Nanobody mutations at the interface with a DNA-binding protein

The target was a DNA-binding protein, or possibly one domain of it. The site lay mostly on strands and loops, and mixed aromatic and methionine side chains with charged ones.

Target sequence: MAEIISSVTPWSDISMKSYQWLDECLQKQPSTEKEFQSAWQAYKYLICGKMYAYIGIDDRNGRPIITLKLEPAFSDMLRSKYEDIVPGYYMNKLHWSTVYLDGNVPQDVLADIVYASYKLVRSSLSKKVQQEILKK

Starting nanobody (VHH) sequence: QVQLVESGGGLVQPGGSLRLSCAASGSISDAFVVGWYRQAPGEQRESVASMFGSGRTNYADSVKGRFTISRDNAKNTVALQMNSLKPEDTAVYYCHALRFRDDRWHDYWGQGTQVTVSS

In silico complex, binder last:
Amino acid sequence: MAEIISSVTPWSDISMKSYQWLDECLQKQPSTEKEFQSAWQAYKYLICGKMYAYIGIDDRNGRPIITLKLEPAFSDMLRSKYEDIVPGYYMNKLHWSTVYLDGNVPQDVLADIVYASYKLVRSSLSKKVQQEILKK
Amino acid sequence: QVQLVESGGGLVQPGGSLRLSCAASGSISDAFVVGWYRQAPGEQRESVASMFGSGRTNYADSVKGRFTISRDNAKNTVALQMNSLKPEDTAVYYCHALRFRDDRWHDYWGQGTQVTVSS
Repeated sequence: MAEIISSVTPWSDISMKSYQWLDECLQKQPSTEKEFQSAWQAYKYLICGKMYAYIGIDDRNGRPIITLKLEPAFSDMLRSKYEDIVPGYYMNKLHWSTVYLDGNVPQDVLADIVYASYKLVRSSLSKKVQQEILKK
Repeated sequence: QVQLVESGGGLVQPGGSLRLSCAASGSISDAFVVGWYRQAPGEQRESVASMFGSGRTNYADSVKGRFTISRDNAKNTVALQMNSLKPEDTAVYYCHALRFRDDRWHDYWGQGTQVTVSS
């Protein structure tokens, strides 16, 4: 980990304080590991080395975001309902969606999105690993 | 796999200029971030300059106004123009690229090029 010091101003300490509930929602998903990516200035949430979500800043407009992997049909429905949910810019747009955290997506909807994303990525792991995670 | 190779380091007097170049063996056009880090003896490696896929740049406060990062995707290169160099800029400079593939993050680092600012 961190023998690297960033002297670049972080995108915001305020955004993590403002989104502590979301951070807690993510971290309670079994076997989730949280890591800070200093080069991207984002918090990543992973299960067994695979990322299912990150919280950061959209570098194009400066808005706070969470970007998550989702089933395409679910993602399409969410984007049709919420203007603050858009395809992931840097990611595979079929599977990755971005939620603007300064918008109007309700917290309970966002919590459902987190769980759906976690389940999707968990399902990509071997059955043995999934069983070990669920026993915890 | 991407290999990064830095060049352009050397010895320069205070107030001088250097241009560092980083050549990539594969495409970095889809990198989330490309950038330059430096490490002085006895110090931790620190971010100096970075450029996001959107073109937005970030600079360490100590180099703002003196250093400029640029990228040429057609040539697969990243450059750092360093002007008004100070003894405090003496360090090994490393090229860095961050990519996301197969649900995993990949950090690529060069081996570094020495910059020495001394009278």

All structures and binding outcomes here were computed, and none was measured in an experiment. Residues are numbered sequentially along each chain, not by an antibody scheme. Each mutant was compared with its parent, the best design up to that point.

With binder Val33 to Gly in CDR1 and Asp107 to His in CDR3, binding was expected to decrease sharply relative to the parent. Val33 had rested against target Trp40, while Asp107 only grazed target Gln37. The mutant could not be placed reliably on the target, so neither mutation could be singled out. Both were dropped.

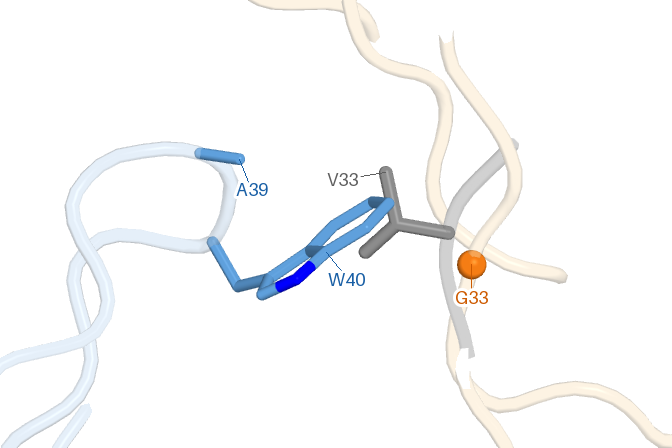
Val33 to Gly near target Ala39 and Trp40, with the old side chain in gray, the new in orange and target residues in blue. Throughout, dashed lines are the polar contacts of just the one model drawn; the discussion ignores those that don't recur across predictions.

When Phe52 to Arg and Asn58 to Ile were introduced in CDR2, the predicted verdict was a large improvement. Like the phenylalanine, Arg52 lay against target Trp40 and Asp59, but it added a hydrogen bond to the Trp40 backbone and a salt bridge with Asp59. Position 58 touched target Val8 before and after. The new charge pair plausibly helped, although the mutations were not tested separately. This mutant became the parent.

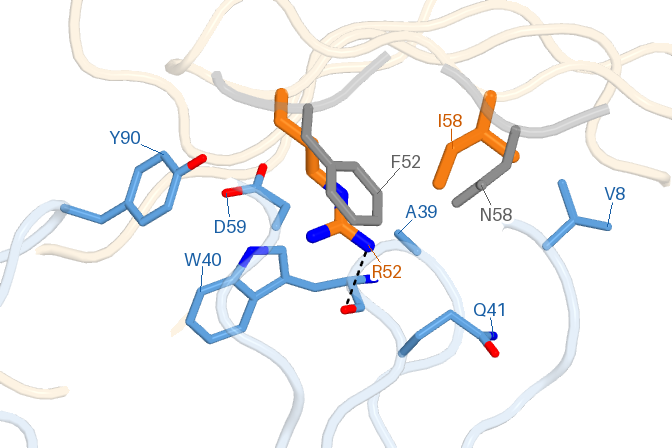
Phe52 to Arg and Asn58 to Ile, with target Val8, Trp40, Asp59 and Tyr90.

Put simply, Trp105 to Phe in CDR3 was predicted to make the binder stick more tightly. Both rings met target Lys44 and Met51, but the smaller one touched target Gln37 in place of Trp40. Phenylalanine may have fitted the space more comfortably while still covering its nonpolar surface. The mutation was carried forward.

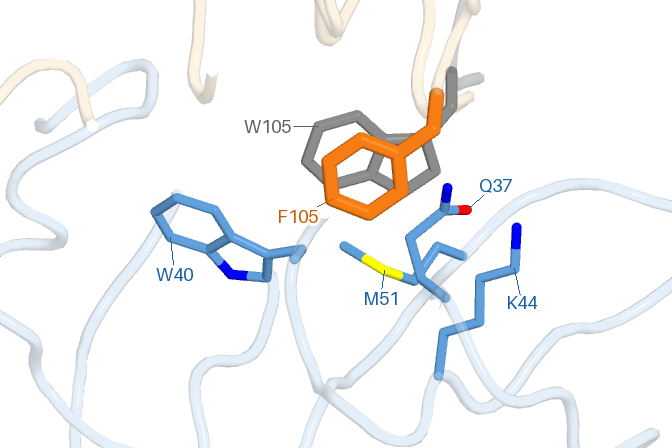
Trp105 to Phe among target Gln37, Trp40, Lys44 and Met51.

With Ser54 to Gly in CDR2, binding was expected to fall far below that of the parent. The serine had hydrogen-bonded to target Asp59 and Tyr90 and leaned on target Arg60. Glycine, which has no hydroxyl, only brushed target Tyr89 and Tyr90. The lost bonds probably mattered in this pose, and the parent was retained.

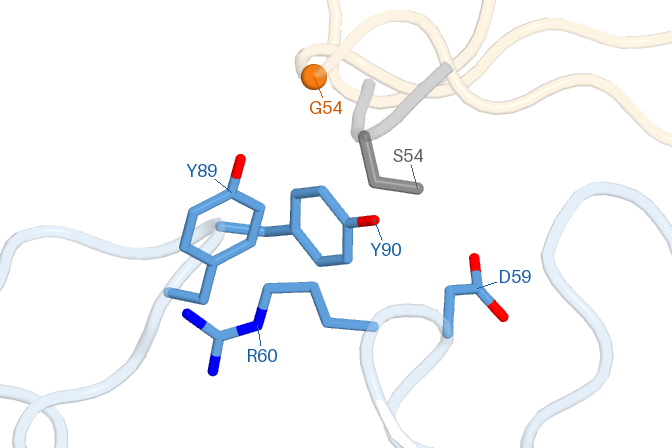
Ser54 to Gly beside target Asp59, Arg60, Tyr89 and Tyr90.

When Arg52 to Glu was introduced, the computed verdict was severe impairment. Glutamate still touched target Trp40 but lost the hydrogen bond to its backbone and the salt bridge with target Asp59. The binder shifted, and its Ser54 also lost a bond to Asp59. A negative charge likely suited this acidic neighbour poorly, and the mutation was discarded.

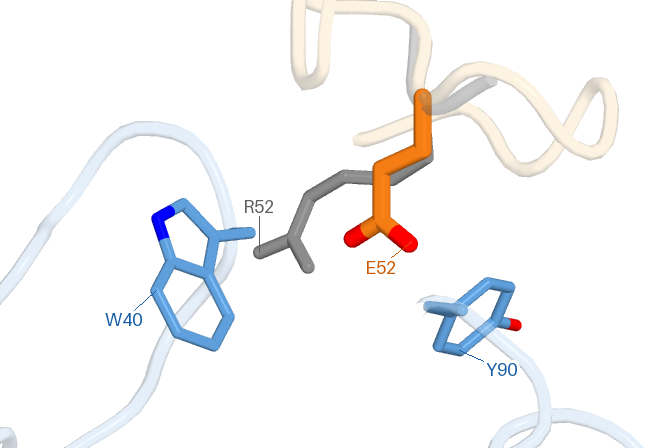
Arg52 to Glu with target Trp40 and Tyr90, the old binder laid onto the new pose.

Together, Phe32 to Tyr, Thr57 to Ala, Phe100 to Met and Asp103 to Leu were predicted to make the binder stick much less tightly. Tyr32 in CDR1 and Met100 in CDR3 kept their predecessors' partners, and position 57 in CDR2 had no lasting contact either way. Leu103 in CDR3 reached target Trp96 and Val121 but gave up a salt bridge with target Lys69. That loss was one possible cause among several, and none of the four was kept.

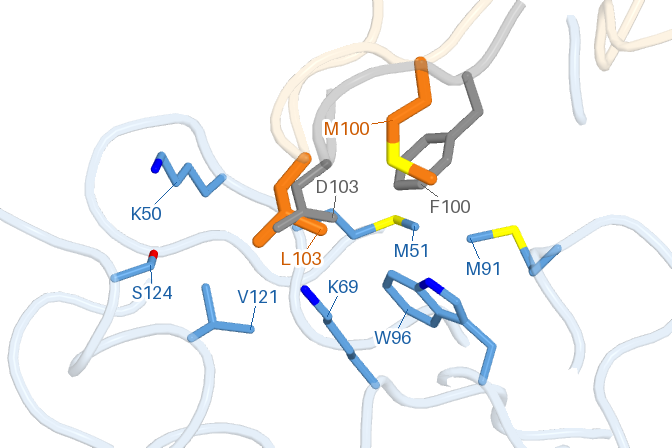
Asp103 to Leu and Phe100 to Met, with target Met51, Lys69, Met91, Trp96 and Val121.

For the mutant combining Arg52 to Thr, Ile58 to Leu, Phe100 to Leu and Asp103 to Gly, binding was expected to decrease greatly. It removed the side chains that paired with target Asp59 and Lys69, along with the ring that sat against target Met51, Met91 and Trp96. No dependable arrangement of the complex emerged, perhaps because CDR2 and CDR3 lost anchors at once. The parent stood.

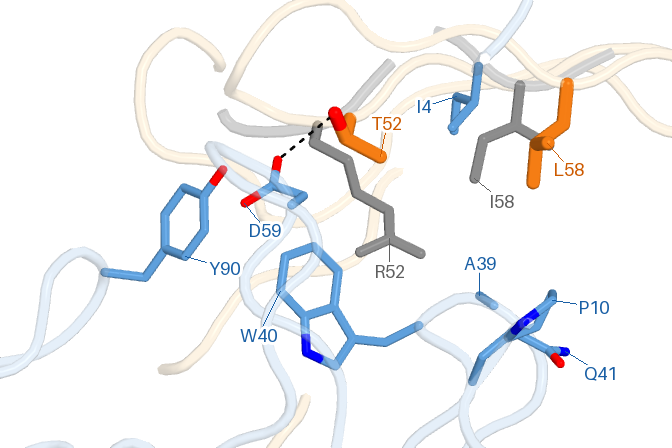
Arg52 to Thr and Ile58 to Leu, with target Ala39, Trp40, Asp59 and Tyr90.

When Arg52 to Gln was introduced, the predicted result was a large impairment. Glutamine lay against target Trp40 and Tyr90 and hydrogen-bonded to the latter, but as a neutral residue it could not form the salt bridge with target Asp59. The bond to the target Trp40 backbone also went, and the pose moved. Polarity alone apparently could not replace arginine, which stayed.

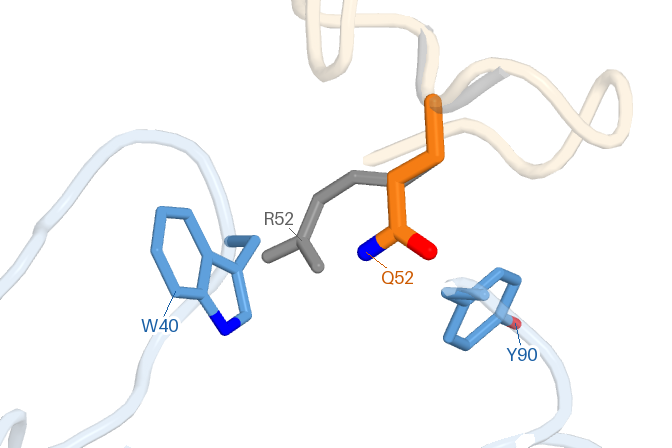
Arg52 to Gln with target Trp40 and Tyr90, the old binder overlaid on the new pose.

In short, Asp103 to Ser with Phe105 to Leu made the modelled binder hold on far less tightly. Ser103 kept the backbone hydrogen bond with target Met51 but lost target Lys69. Leu105 retained target Lys44 but no longer reached target Gln37 or Met51. Either smaller side chain could have loosened the hold of CDR3, and both were rejected.

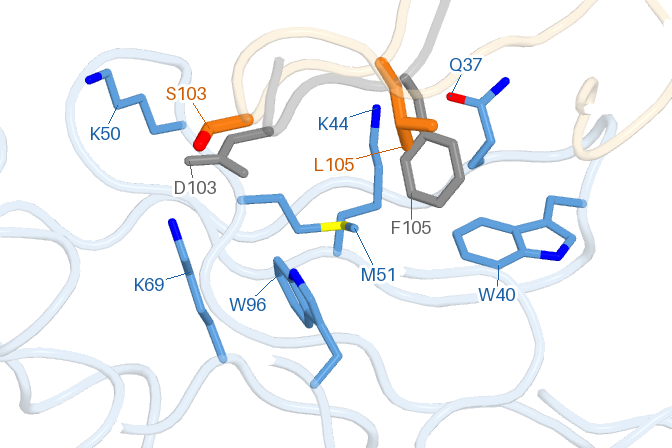
Asp103 to Ser and Phe105 to Leu, with target Gln37, Lys44, Met51 and Lys69.

With Ala31 to Phe, Gly53 to Lys, Ser54 to Gly and Leu98 to Gln, binding was expected to increase relative to the parent. In CDR3, Leu98 had touched target Gln37, whereas Gln98 hydrogen-bonded to target Trp40. Phe31 in CDR1 and Lys53 in CDR2 made no persistent contact, and Gly54 again gave up the serine's bonds. The binder settled into a new pose, in which its framework Tyr37 bonded to target Gln37 and touched target Ala39, and its Ser47 met target Ser38. Binder Arg52 lost its bond to the target backbone but kept its salt bridge.

The new contacts may have offset a glycine that had been costly alone, although no single mutation could be credited. All four passed into the new parent.

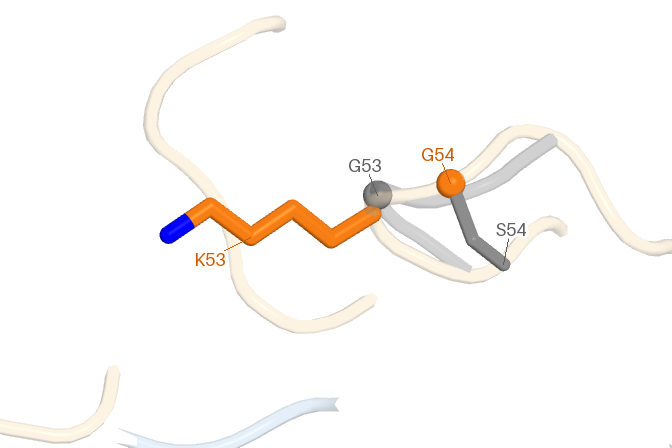
Ser54 to Gly and Gly53 to Lys, the old binder laid onto the new pose, with no target residue near enough to draw.

When Phe32 to Pro and Phe105 to Tyr were introduced, the computed verdict was impairment. Phe32 had nestled against target Trp40, Tyr90 and Met91, and proline held none of these contacts. Tyr105 kept the parent's contacts with target Trp40, Lys44 and Met51. Position 32 was therefore the likelier cause, though it was not isolated. The pair was dropped.

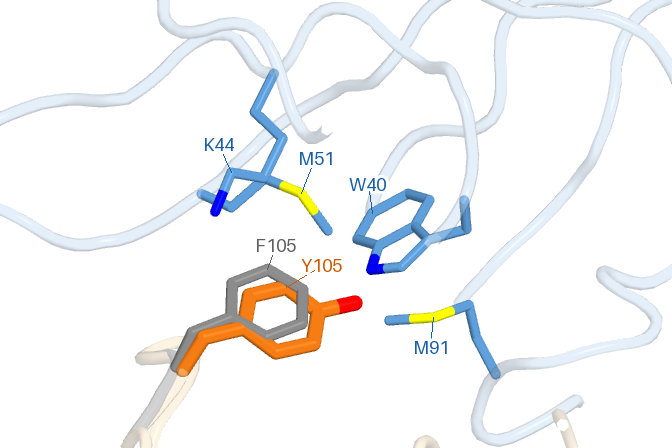
Phe105 to Tyr among target Trp40, Lys44, Met51 and Met91.

Put simply, Asp103 to Tyr was predicted to make the binder stick less tightly. Tyrosine preserved the backbone bond with target Met51 and extended to target Val121 and Ser124, but it replaced the salt bridge to target Lys69 with a hydrogen bond. Beside target Lys50 and Lys69, a negative charge seemed worth more than extra surface. Asp103 stayed.

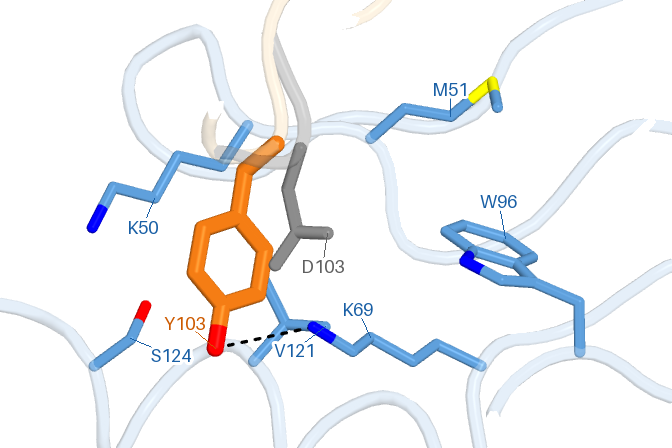
Asp103 to Tyr with target Lys50, Met51, Lys69, Val121 and Ser124.

With Phe32 to Leu and Phe105 to Trp, binding was expected to drop steeply from the parent's level. Leu32 kept target Trp40 but lost target Tyr90 and Met91, while Trp105 kept target Lys44 and Met51 but lost Trp40. The binder shifted and shed its framework contacts with target Gln37 and Ser38. Both mutations may have contributed, and neither was kept.

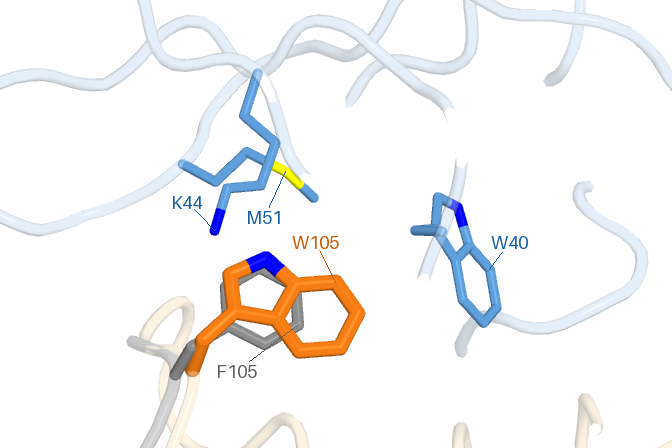
Phe105 to Trp beside target Trp40, Lys44 and Met51.

When Arg52 to Leu was introduced, the prediction was impaired binding. Leucine covered target Trp40 and Tyr90 as arginine had, and the only contact lost was the salt bridge with target Asp59. This pointed fairly directly to the value of the positive charge, and the parent was unchanged.

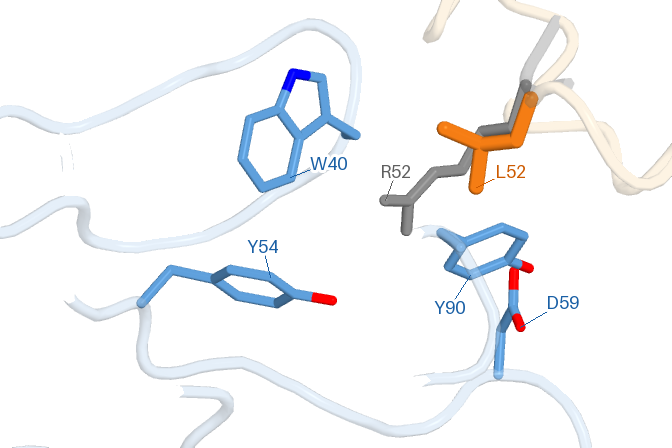
Arg52 to Leu with target Trp40, Tyr54, Asp59 and Tyr90.

In plain terms, Asp103 to Phe made the modelled binder stick less tightly. The ring reached target Val121 and Ser124 and left the backbone bond with target Met51 intact, but it had no charge to pair with target Lys69. Added nonpolar contact again appeared to be a poor trade for the salt bridge, so the mutant was set aside.

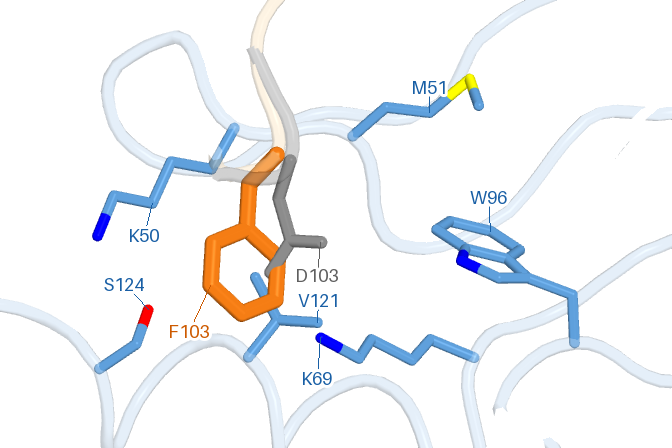
Asp103 to Phe with target Lys50, Met51, Lys69, Val121 and Ser124.

With Asp102 to Gln in CDR3, binding was expected to stay about level with the parent. Both side chains only skimmed target Lys50. Unlike its neighbour at binder position 103, this aspartate formed no salt bridge, which probably explained why its charge was dispensable. The parent was retained.

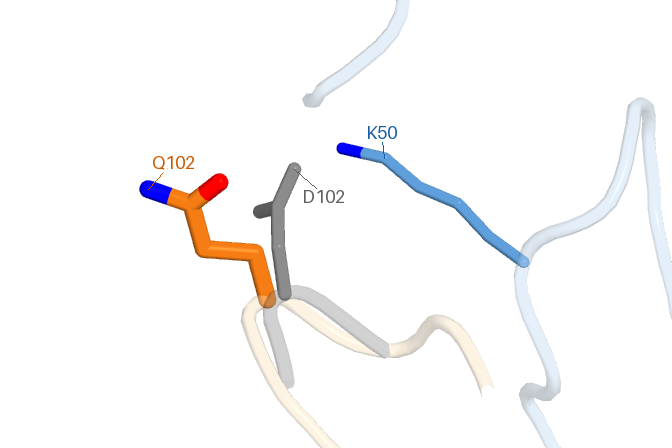
Asp102 to Gln near target Lys50.

When Phe32 to Val was introduced, the predicted verdict was a large impairment. The short, branched side chain lost the ring's contacts with target Trp40, Tyr90 and Met91. Binder Tyr37 also came away from target Gln37 and Ala39, suggesting that Phe32 helped to seat the framework as well. The mutation was discarded.

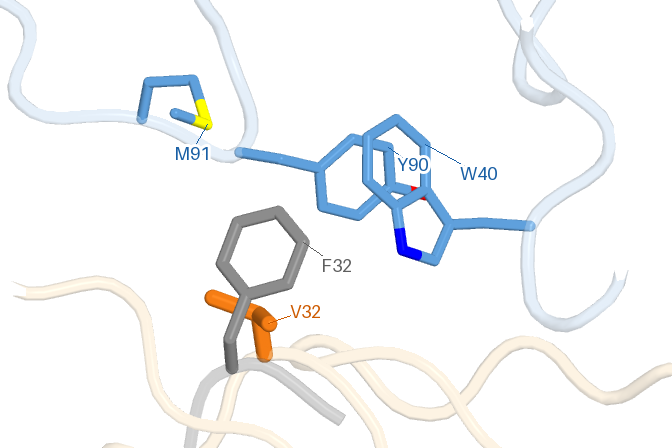
Phe32 to Val with target Trp40, Tyr90 and Met91.

The best design overall carried Ala31 to Phe, Phe52 to Arg, Gly53 to Lys, Ser54 to Gly, Asn58 to Ile, Leu98 to Gln and Trp105 to Phe. It was predicted to bind far better than the starting nanobody, and its interface was modelled with confidence.

Final sequence: QVQLVESGGGLVQPGGSLRLSCAASGSISDFFVVGWYRQAPGEQRESVASMRKGGRTIYADSVKGRFTISRDNAKNTVALQMNSLKPEDTAVYYCHAQRFRDDRFHDYWGQGTQVTVSS

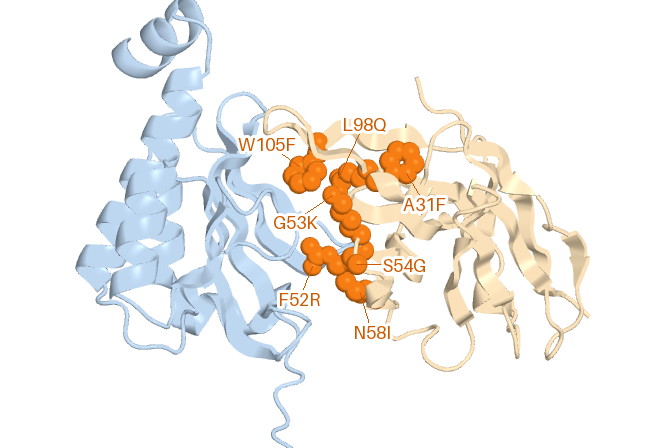
The whole final complex, with the target in pale blue, the binder in pale orange and side chains that differ from the start as orange spheres.

Against this target, the predictions favored aromatic packing supported by matched charges. Binder position 32 did best with phenylalanine against target Trp40, Tyr90 and Met91, and position 105 with phenylalanine rather than tryptophan against target Lys44 and Met51. Binder Phe100 covered target Met51, Met91 and Trp96, and binder Val33, Ile58 and Gln98 gathered around target Trp40, although none of those four was varied alone. The favored charges were binder Arg52 opposite target Asp59, and binder Asp103 opposite target Lys69, with its backbone bonded to target Met51.

The predictions disfavored neutral or acidic residues at binder position 52, uncharged ones at 103 even when they touched more of the target, and smaller nonaromatic ones at 32. Removing the Ser54 hydroxyl was tolerated only alongside other mutations and a shifted pose, while position 102, at the edge of the interface, accepted glutamine with little predicted change.